Scientist: The target is an S1 motif domain-containing protein from Acidimicrobiales: MVEGTVVRVDKDEVLLDIGYKSEGVIPPRELPIRNGVDPSEIFAVGEKIEAVVLQREDKEGRLVLSKKRAQYERAWGGNRGDQRG

The starting minibinder is: SPDARETRALFRELRRLVRQLVAAGDNKRLIKRLLYKIVYPILRIKRIGSPRDRRKAERLNNALVRAARFGDVQGFNRVINQ

Modelled complex:
């Protein structure tokens, strides 16, 4: 599980900065939103969110992330990192 | 230190972008582009800044979210000028 800051919100995807050398992308089917809902109604640039890495690099060199899996892991697991900055 | 020099430069860039943001009026496309530019200096300061500078960057991050969600760009002026 990684934490990232939203750096862009498009109708098709959400991009995160996770402190890795490439950005992470959450494709539309990995966002926990209903069909037809614009991701910009739910997510805003600057917002911190948690996501799970599904794939280290796609063909474009981006990490593929899942918010759906992150919500499952947070709801199920009691093993959360307490990050203090 | 190199991090302190970079942090000062990042705050100068942020002040420049915030001035453009406030001056953008009702130009929604320009405002959106500026907000996407603003996030990166904030993130860099949160990584390399002193604890004091990181706290200010966090307040700027909160202003960024409010501007993105509610259109309140004036919050940046209050924070950047403190």
């Amino acid at each position: 599980m990684v934490e990232g800051t939203v750096v862009r919100v498009d109708k098709d995807e959400v991009l995160l900065d996770i402190g890795y050398k490439s950005e992470g992308v959450i494709p539309p089917r990995e966002l926990p939103i209903r069909n037809g809902v614009d991701p910009s109604e739910i997510f805003a640039v600057g917002e911190k969110i948690e996501a799970v890495v599904l794939q280290r690099e796609d063909k474009e060199g981006r990490l593929v992330l899942s918010k759906k899996r992150a919500q499952y892991e947070r709801a199920w697991g009691g093993n959360r990192g307490d990050q203090r900055g | 230190s190199p991090d302190a020099r970079e942090t000062r430069a990042l705050f100068r860039e942020l002040r420049r972008l915030v001035r453009q943001l406030v001056a953008a009026g009702d130009n929604k496309r320009l405002i959106k582009r500026l907000l996407y530019k603003i996030v990166y200096p904030i993130l860099r300061i949160k990584r390399i800044g002193s604890p004091r500078d990181r706290r200010k960057a966090e307040r700027l991050n909160n202003a960024l979210v409010r501007a993105a969600r509610f259109g309140d760009v004036q919050g940046f002026n209050r924070v950047i000028n403190q």

Where do they meet?

Colleague: Binder helices 2 and 3 cover a patch of strands and loops. On helix 2, Y36, V39, Y40 and L43 lie across target T5, V7, R8, D17 and V45. On helix 3, N61, L64 and V65 surround target G46, while E58 and R69 form salt bridges with target K48 and E47. Every structure and binding outcome here is a computational prediction rather than a measurement.

Scientist: The first trial mutates the binder with A68F and R69Q. Is it stronger or weaker than the parent sequence, our best design so far?

Colleague: Far weaker, by prediction, with no reliable docking. In the parent, A68 grazes target A44 and V45, while R69 touches A44, hydrogen-bonds to the I42 backbone and pairs with E47. The ring may crowd the loop and glutamine lacks the charge, but these effects can't be separated.

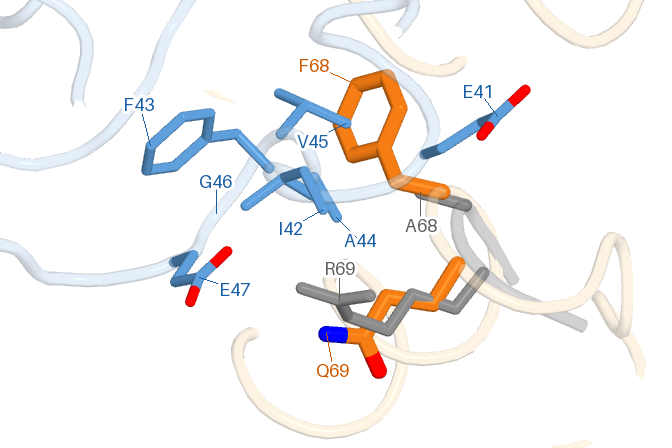
A68F and R69Q overlaid on the parent's pose near target I42, A44, V45 and E47, with old side chains gray, new ones orange and target residues blue. These views use one predicted model apiece and draw its polar contacts as dashes; a bond that most other predictions lack is treated as absent in the text.

Scientist: Are E13R and N61Q better, worse or the same for binding?

Colleague: Better, in the prediction, so this becomes the parent sequence. Position 13, on helix 1, makes no lasting target contact either way. Q61 keeps asparagine's hydrogen bond to the target G46 backbone and adds one to T5. Its longer reach plausibly helps, though E13R could contribute indirectly.

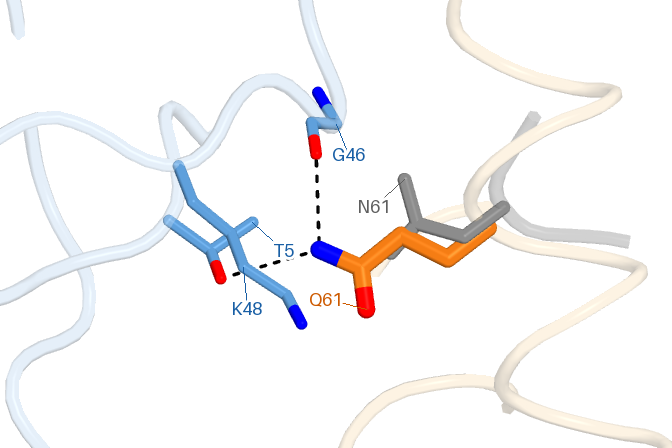
N61Q with target T5, G46 and K48.

Scientist: Are L43P and V65L likely to reinforce the interaction?

Colleague: No, likely to undermine it badly; no dependable complex emerges. L43 rests against target T5 and D17, and V65 against G46 and E47. Proline probably disrupts helix 2, though the larger leucine may also fit poorly.

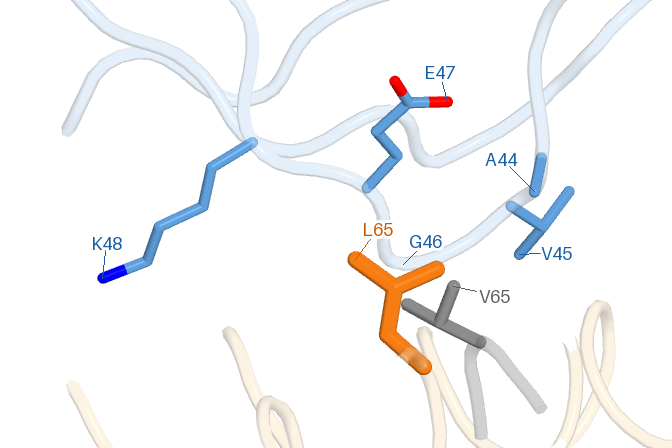
V65L beside target residues A44 through K48.

Scientist: Would Q61K with L64R be preferred over the parent sequence?

Colleague: No, the parent is predicted to bind far better, and the variant's placement is uncertain. Lysine can't accept hydrogen bonds as Q61 can, and arginine puts a charge where L64 covers target V45 and G46. Either could be costly.

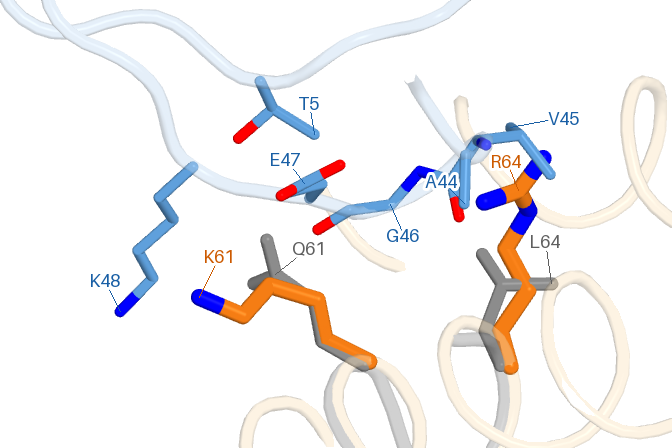
Q61K and L64R overlaid on the parent's pose near target T5, V45, G46 and K48.

Scientist: I only have budget for improvements. Do N62K and A68V qualify?

Colleague: They don't; predicted binding goes down. Position 62 has no steady target contact before or after. V68 presses on target A44, but binder L64 loses G46. A branched side chain may sit awkwardly this close to the loop.

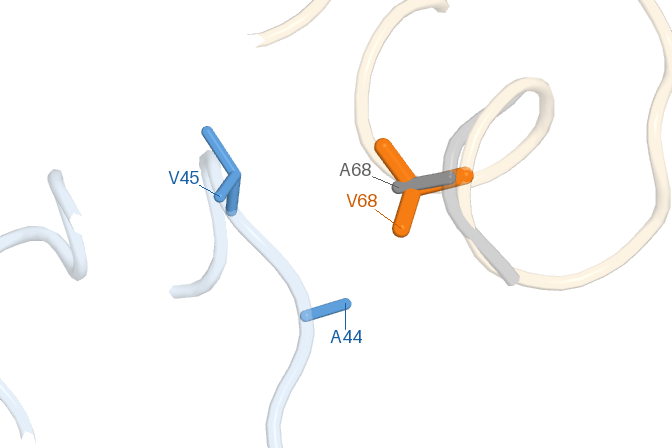
A68V with target A44 and V45.

Scientist: Do P41A and A68S make a stronger binder or a weaker one?

Colleague: A stronger one, as modelled, and it becomes the parent sequence. Where alanine only grazed, S68 nestles against target A44 and V45 and hydrogen-bonds to the V45 backbone. Position 41 stays off the interface, but removing proline may regularize helix 2, so either mutation could deserve credit.

Contacts shift elsewhere too. Binder K32 now reaches target R8 and forms a salt bridge with D10, and binder L35 meets V45. Binder Y36 gives up target V45 and its bond to the V9 backbone, and Q61 loses its bond to T5.

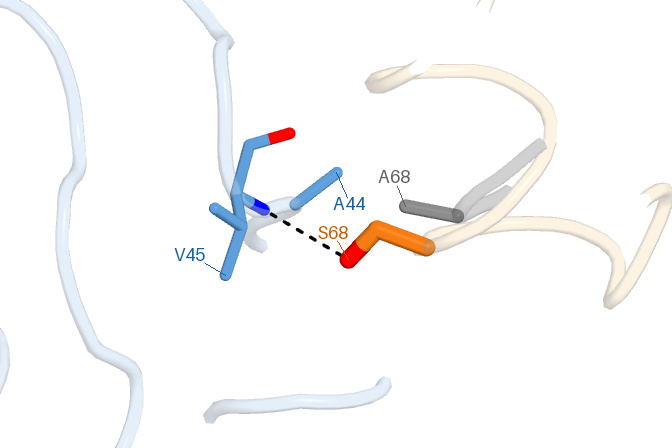
A68S with target A44 and V45.

Scientist: Is the Y36V and E58K variant better, worse or the same?

Colleague: Much worse, computationally. In this parent, Y36 spans target V7, R8 and E23, hydrogen-bonding to E23; valine keeps only R8. K58 loses the salt bridge to target K48, whose charge it now shares. Binder Y40 also loses E23, and L64 loses G46, so both helices give up contacts.

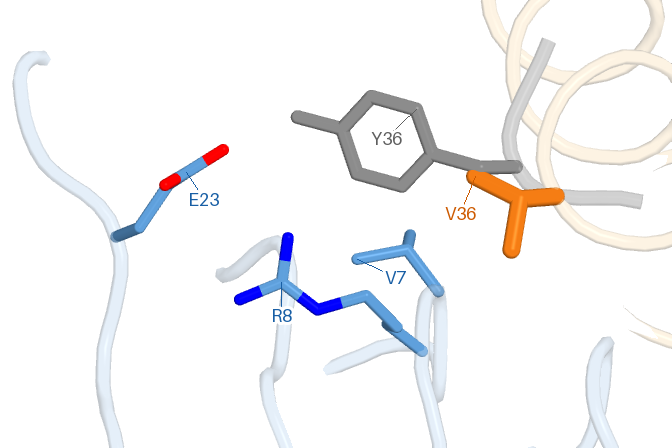
Y36V with target V7, R8 and E23.

Scientist: Should Y36Q and S68F reinforce binding?

Colleague: No, they are expected to weaken it greatly. Q36 only brushes target V7, R8 and L15. F68 touches target S40, A44 and V45 but lacks serine's backbone hydrogen bond, and binder K32, Y40 and L64 each lose contacts. The ring's wider footprint apparently doesn't compensate.

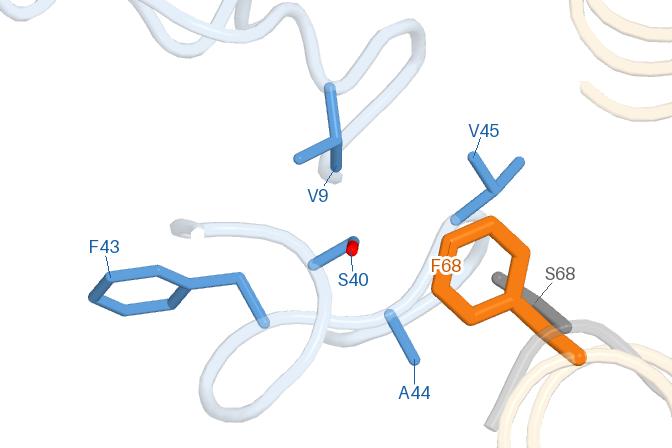
S68F with target V9, S40, F43, A44 and V45.

Scientist: Would K32R with R69Q be preferred for engaging the target?

Colleague: No, the parent is predicted to bind better. R32 preserves lysine's contacts with target R8 and D10. Q69 merely skims target E41, I42 and A44, without the backbone hydrogen bond or E47 salt bridge, making it the likelier cause. Binder Y40 and L64 also lose contacts.

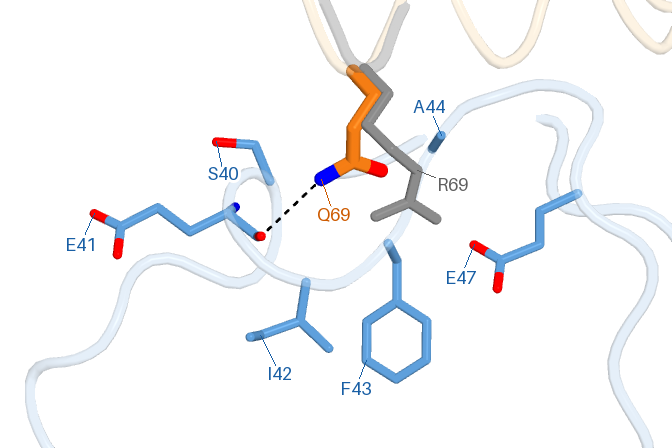
R69Q near target E41, I42, A44 and E47.

Scientist: Do K32R and Y36L earn a place in my budget?

Colleague: They don't; computed binding falls sharply. L36 holds only target V7, and this time R32 scarcely reaches R8, V9 and D10. Binder Y40 loses target D17 and E23. Since R32 kept its contacts when tyrosine was present, I infer that Y36 helps seat its neighbors.

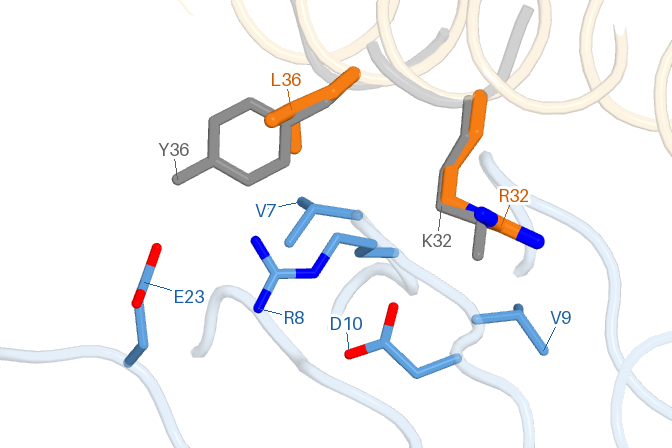
K32R and Y36L with target V7, R8, V9, D10 and E23.

Scientist: Which describes Y36I with E58Q, stronger or weaker?

Colleague: Much weaker, by prediction. I36 keeps only target R8, and neutral Q58 hardly meets K48. Binder K32 trades its R8 contact for a hydrogen bond to the target V9 backbone, while Y40 again loses D17 and E23. Hydrophobicity alone seems a poor substitute for tyrosine's reach and hydroxyl.

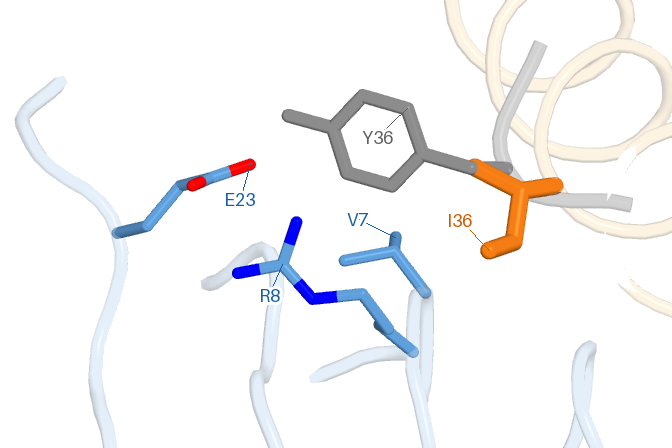
Y36I with target V7, R8 and E23.

Scientist: Are L35K and L64A better, worse or the same?

Colleague: Far worse in the modelling, with no trustworthy binding arrangement. Both leucines contact target V45 in the parent. Charging one and shortening the other probably strips away that valine's nonpolar cover.

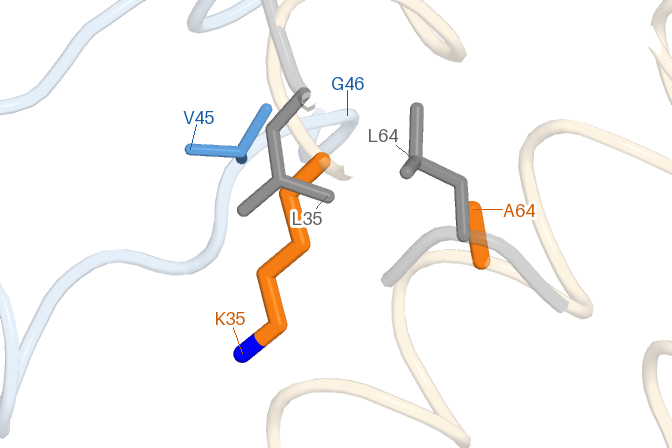
L35K and L64A with target V45 and G46.

Scientist: Are V39I and S68F likely to strengthen the interaction?

Colleague: No, likely to weaken it severely. I39 adds target T5 and G46 to valine's V7 and V45, while F68 again spreads to S40 without the backbone bond. Binder Y36 shifts from target V7 toward V9 and V45, and binder R47 pairs with target D17, but K32 loses R8 and L35 loses V45. The added bulk may displace the helices; isoleucine's own effect is unresolved.

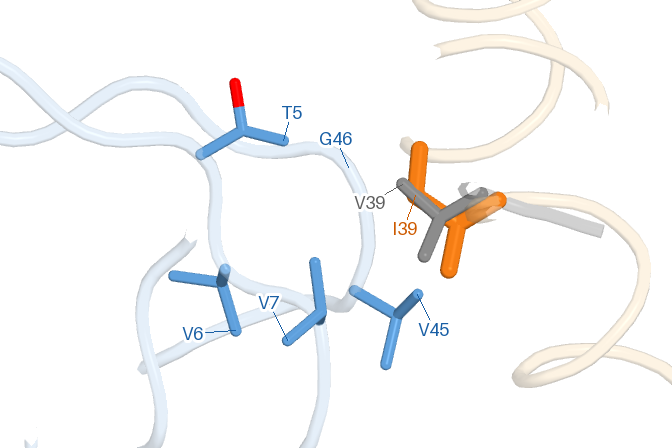
V39I with target T5, V6, V7, V45 and G46.

Scientist: Would L35M with L43N be preferred over the parent sequence?

Colleague: No, the parent is predicted to bind far better, and the variant can't be placed reliably. Methionine stays nonpolar at the position facing target V45. Asparagine is more polar than leucine and less suited to helices, so I suspect the packing against target T5 and D17 suffers most.

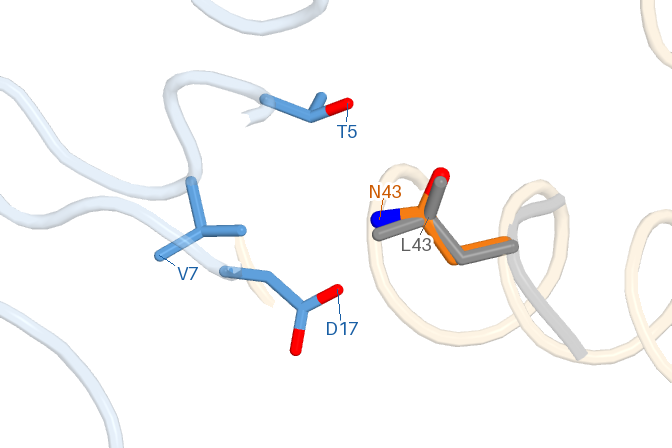
L43N overlaid on the parent's pose near target T5, V7 and D17.

Scientist: Do L43N and V65W qualify for the budget?

Colleague: They don't; predicted binding drops steeply, with no convincing complex. Besides losing L43 again, this puts a large ring where V65 fits against target G46 and E47. Crowding is plausible, but both substitutions at 65 come paired with a change at 43, so that remains unproven.

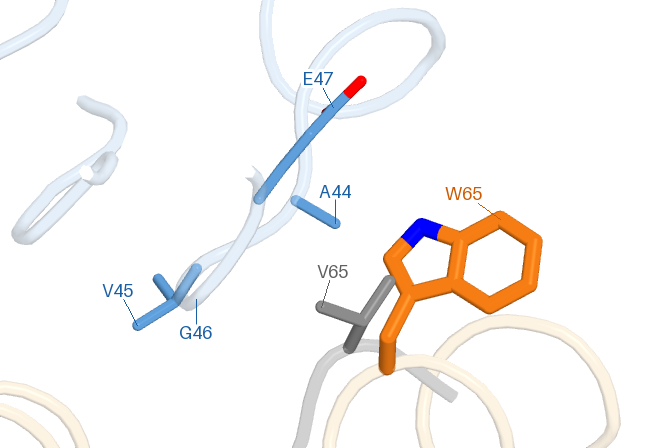
V65W overlaid on the parent's pose near target A44, V45, G46 and E47.

Scientist: Do K32S and R69G give a stronger or a weaker binder?

Colleague: A far weaker one, computationally, with no settled docking. Neither replacement can keep the parent's salt bridges, from K32 to target D10 and from R69 to target E47. Glycine may also loosen helix 3.

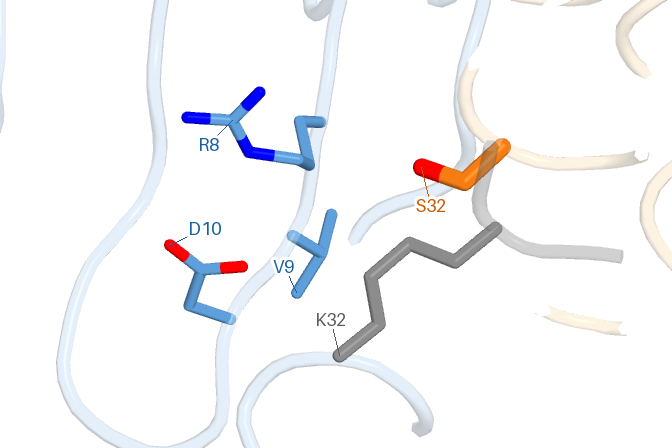
K32S with target R8, V9 and D10.

Scientist: Are L35I and L64D better, worse or the same?

Colleague: Much worse, as predicted, and the binder's position is again uncertain. Isoleucine reshapes the contact with target V45, while aspartate brings a charge against V45 and G46. Burying that charge seems the larger penalty.

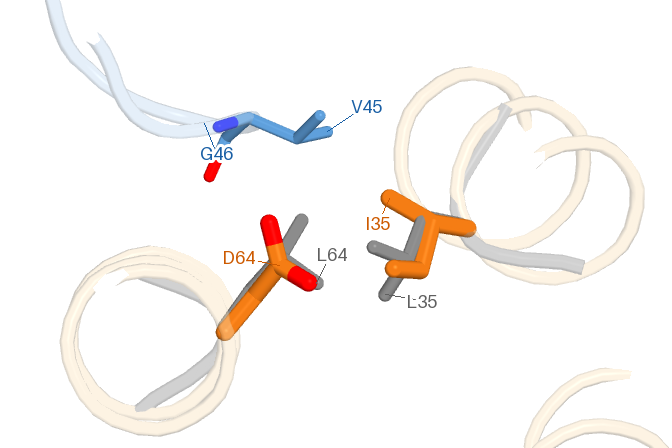
L35I and L64D overlaid on the parent's pose near target V45 and G46.

Scientist: Which design is best overall?

Colleague: The one carrying E13R, P41A, N61Q and A68S. It is predicted to bind far better than the start, with a confidently modelled interface: SPDARETRALFRRLRRLVRQLVAAGDNKRLIKRLLYKIVYAILRIKRIGSPRDRRKAERLQNALVRASRFGDVQGFNRVINQ

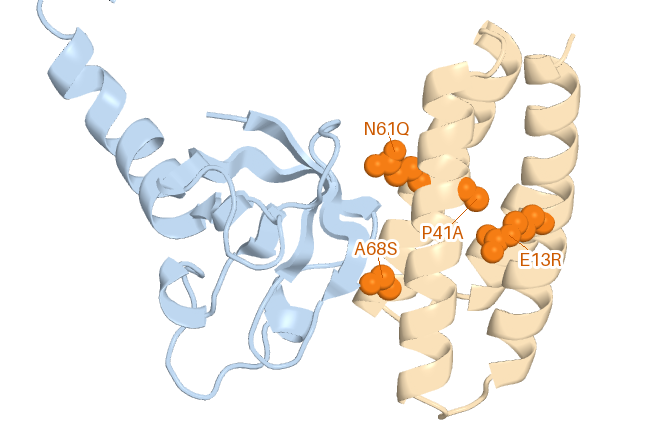
The final complex, with the target pale blue, the binder pale orange and side chains that differ from the start as orange spheres.

Scientist: So what does this target want from a binder?

Colleague: The predictions favor a nonpolar center edged with polar contacts. Binder L35, V39 and L64 cover target V45, with L43 against T5 and D17 and V65 against G46 and E47. Tyrosines at binder 36 and 40 lie on target V7 and hydrogen-bond to E23. The target's exposed backbone suits glutamine at 61 and a small hydrogen-bond donor, serine, at 68. Around the edge, binder K32, E58 and R69 complement target D10, K48 and E47.

The predictions disfavor replacing Y36, adding bulk at 68, putting proline or asparagine at 43, charging or shortening 64, and removing those salt bridges. Since every trial pairs mutations, each preference for a single position remains an inference.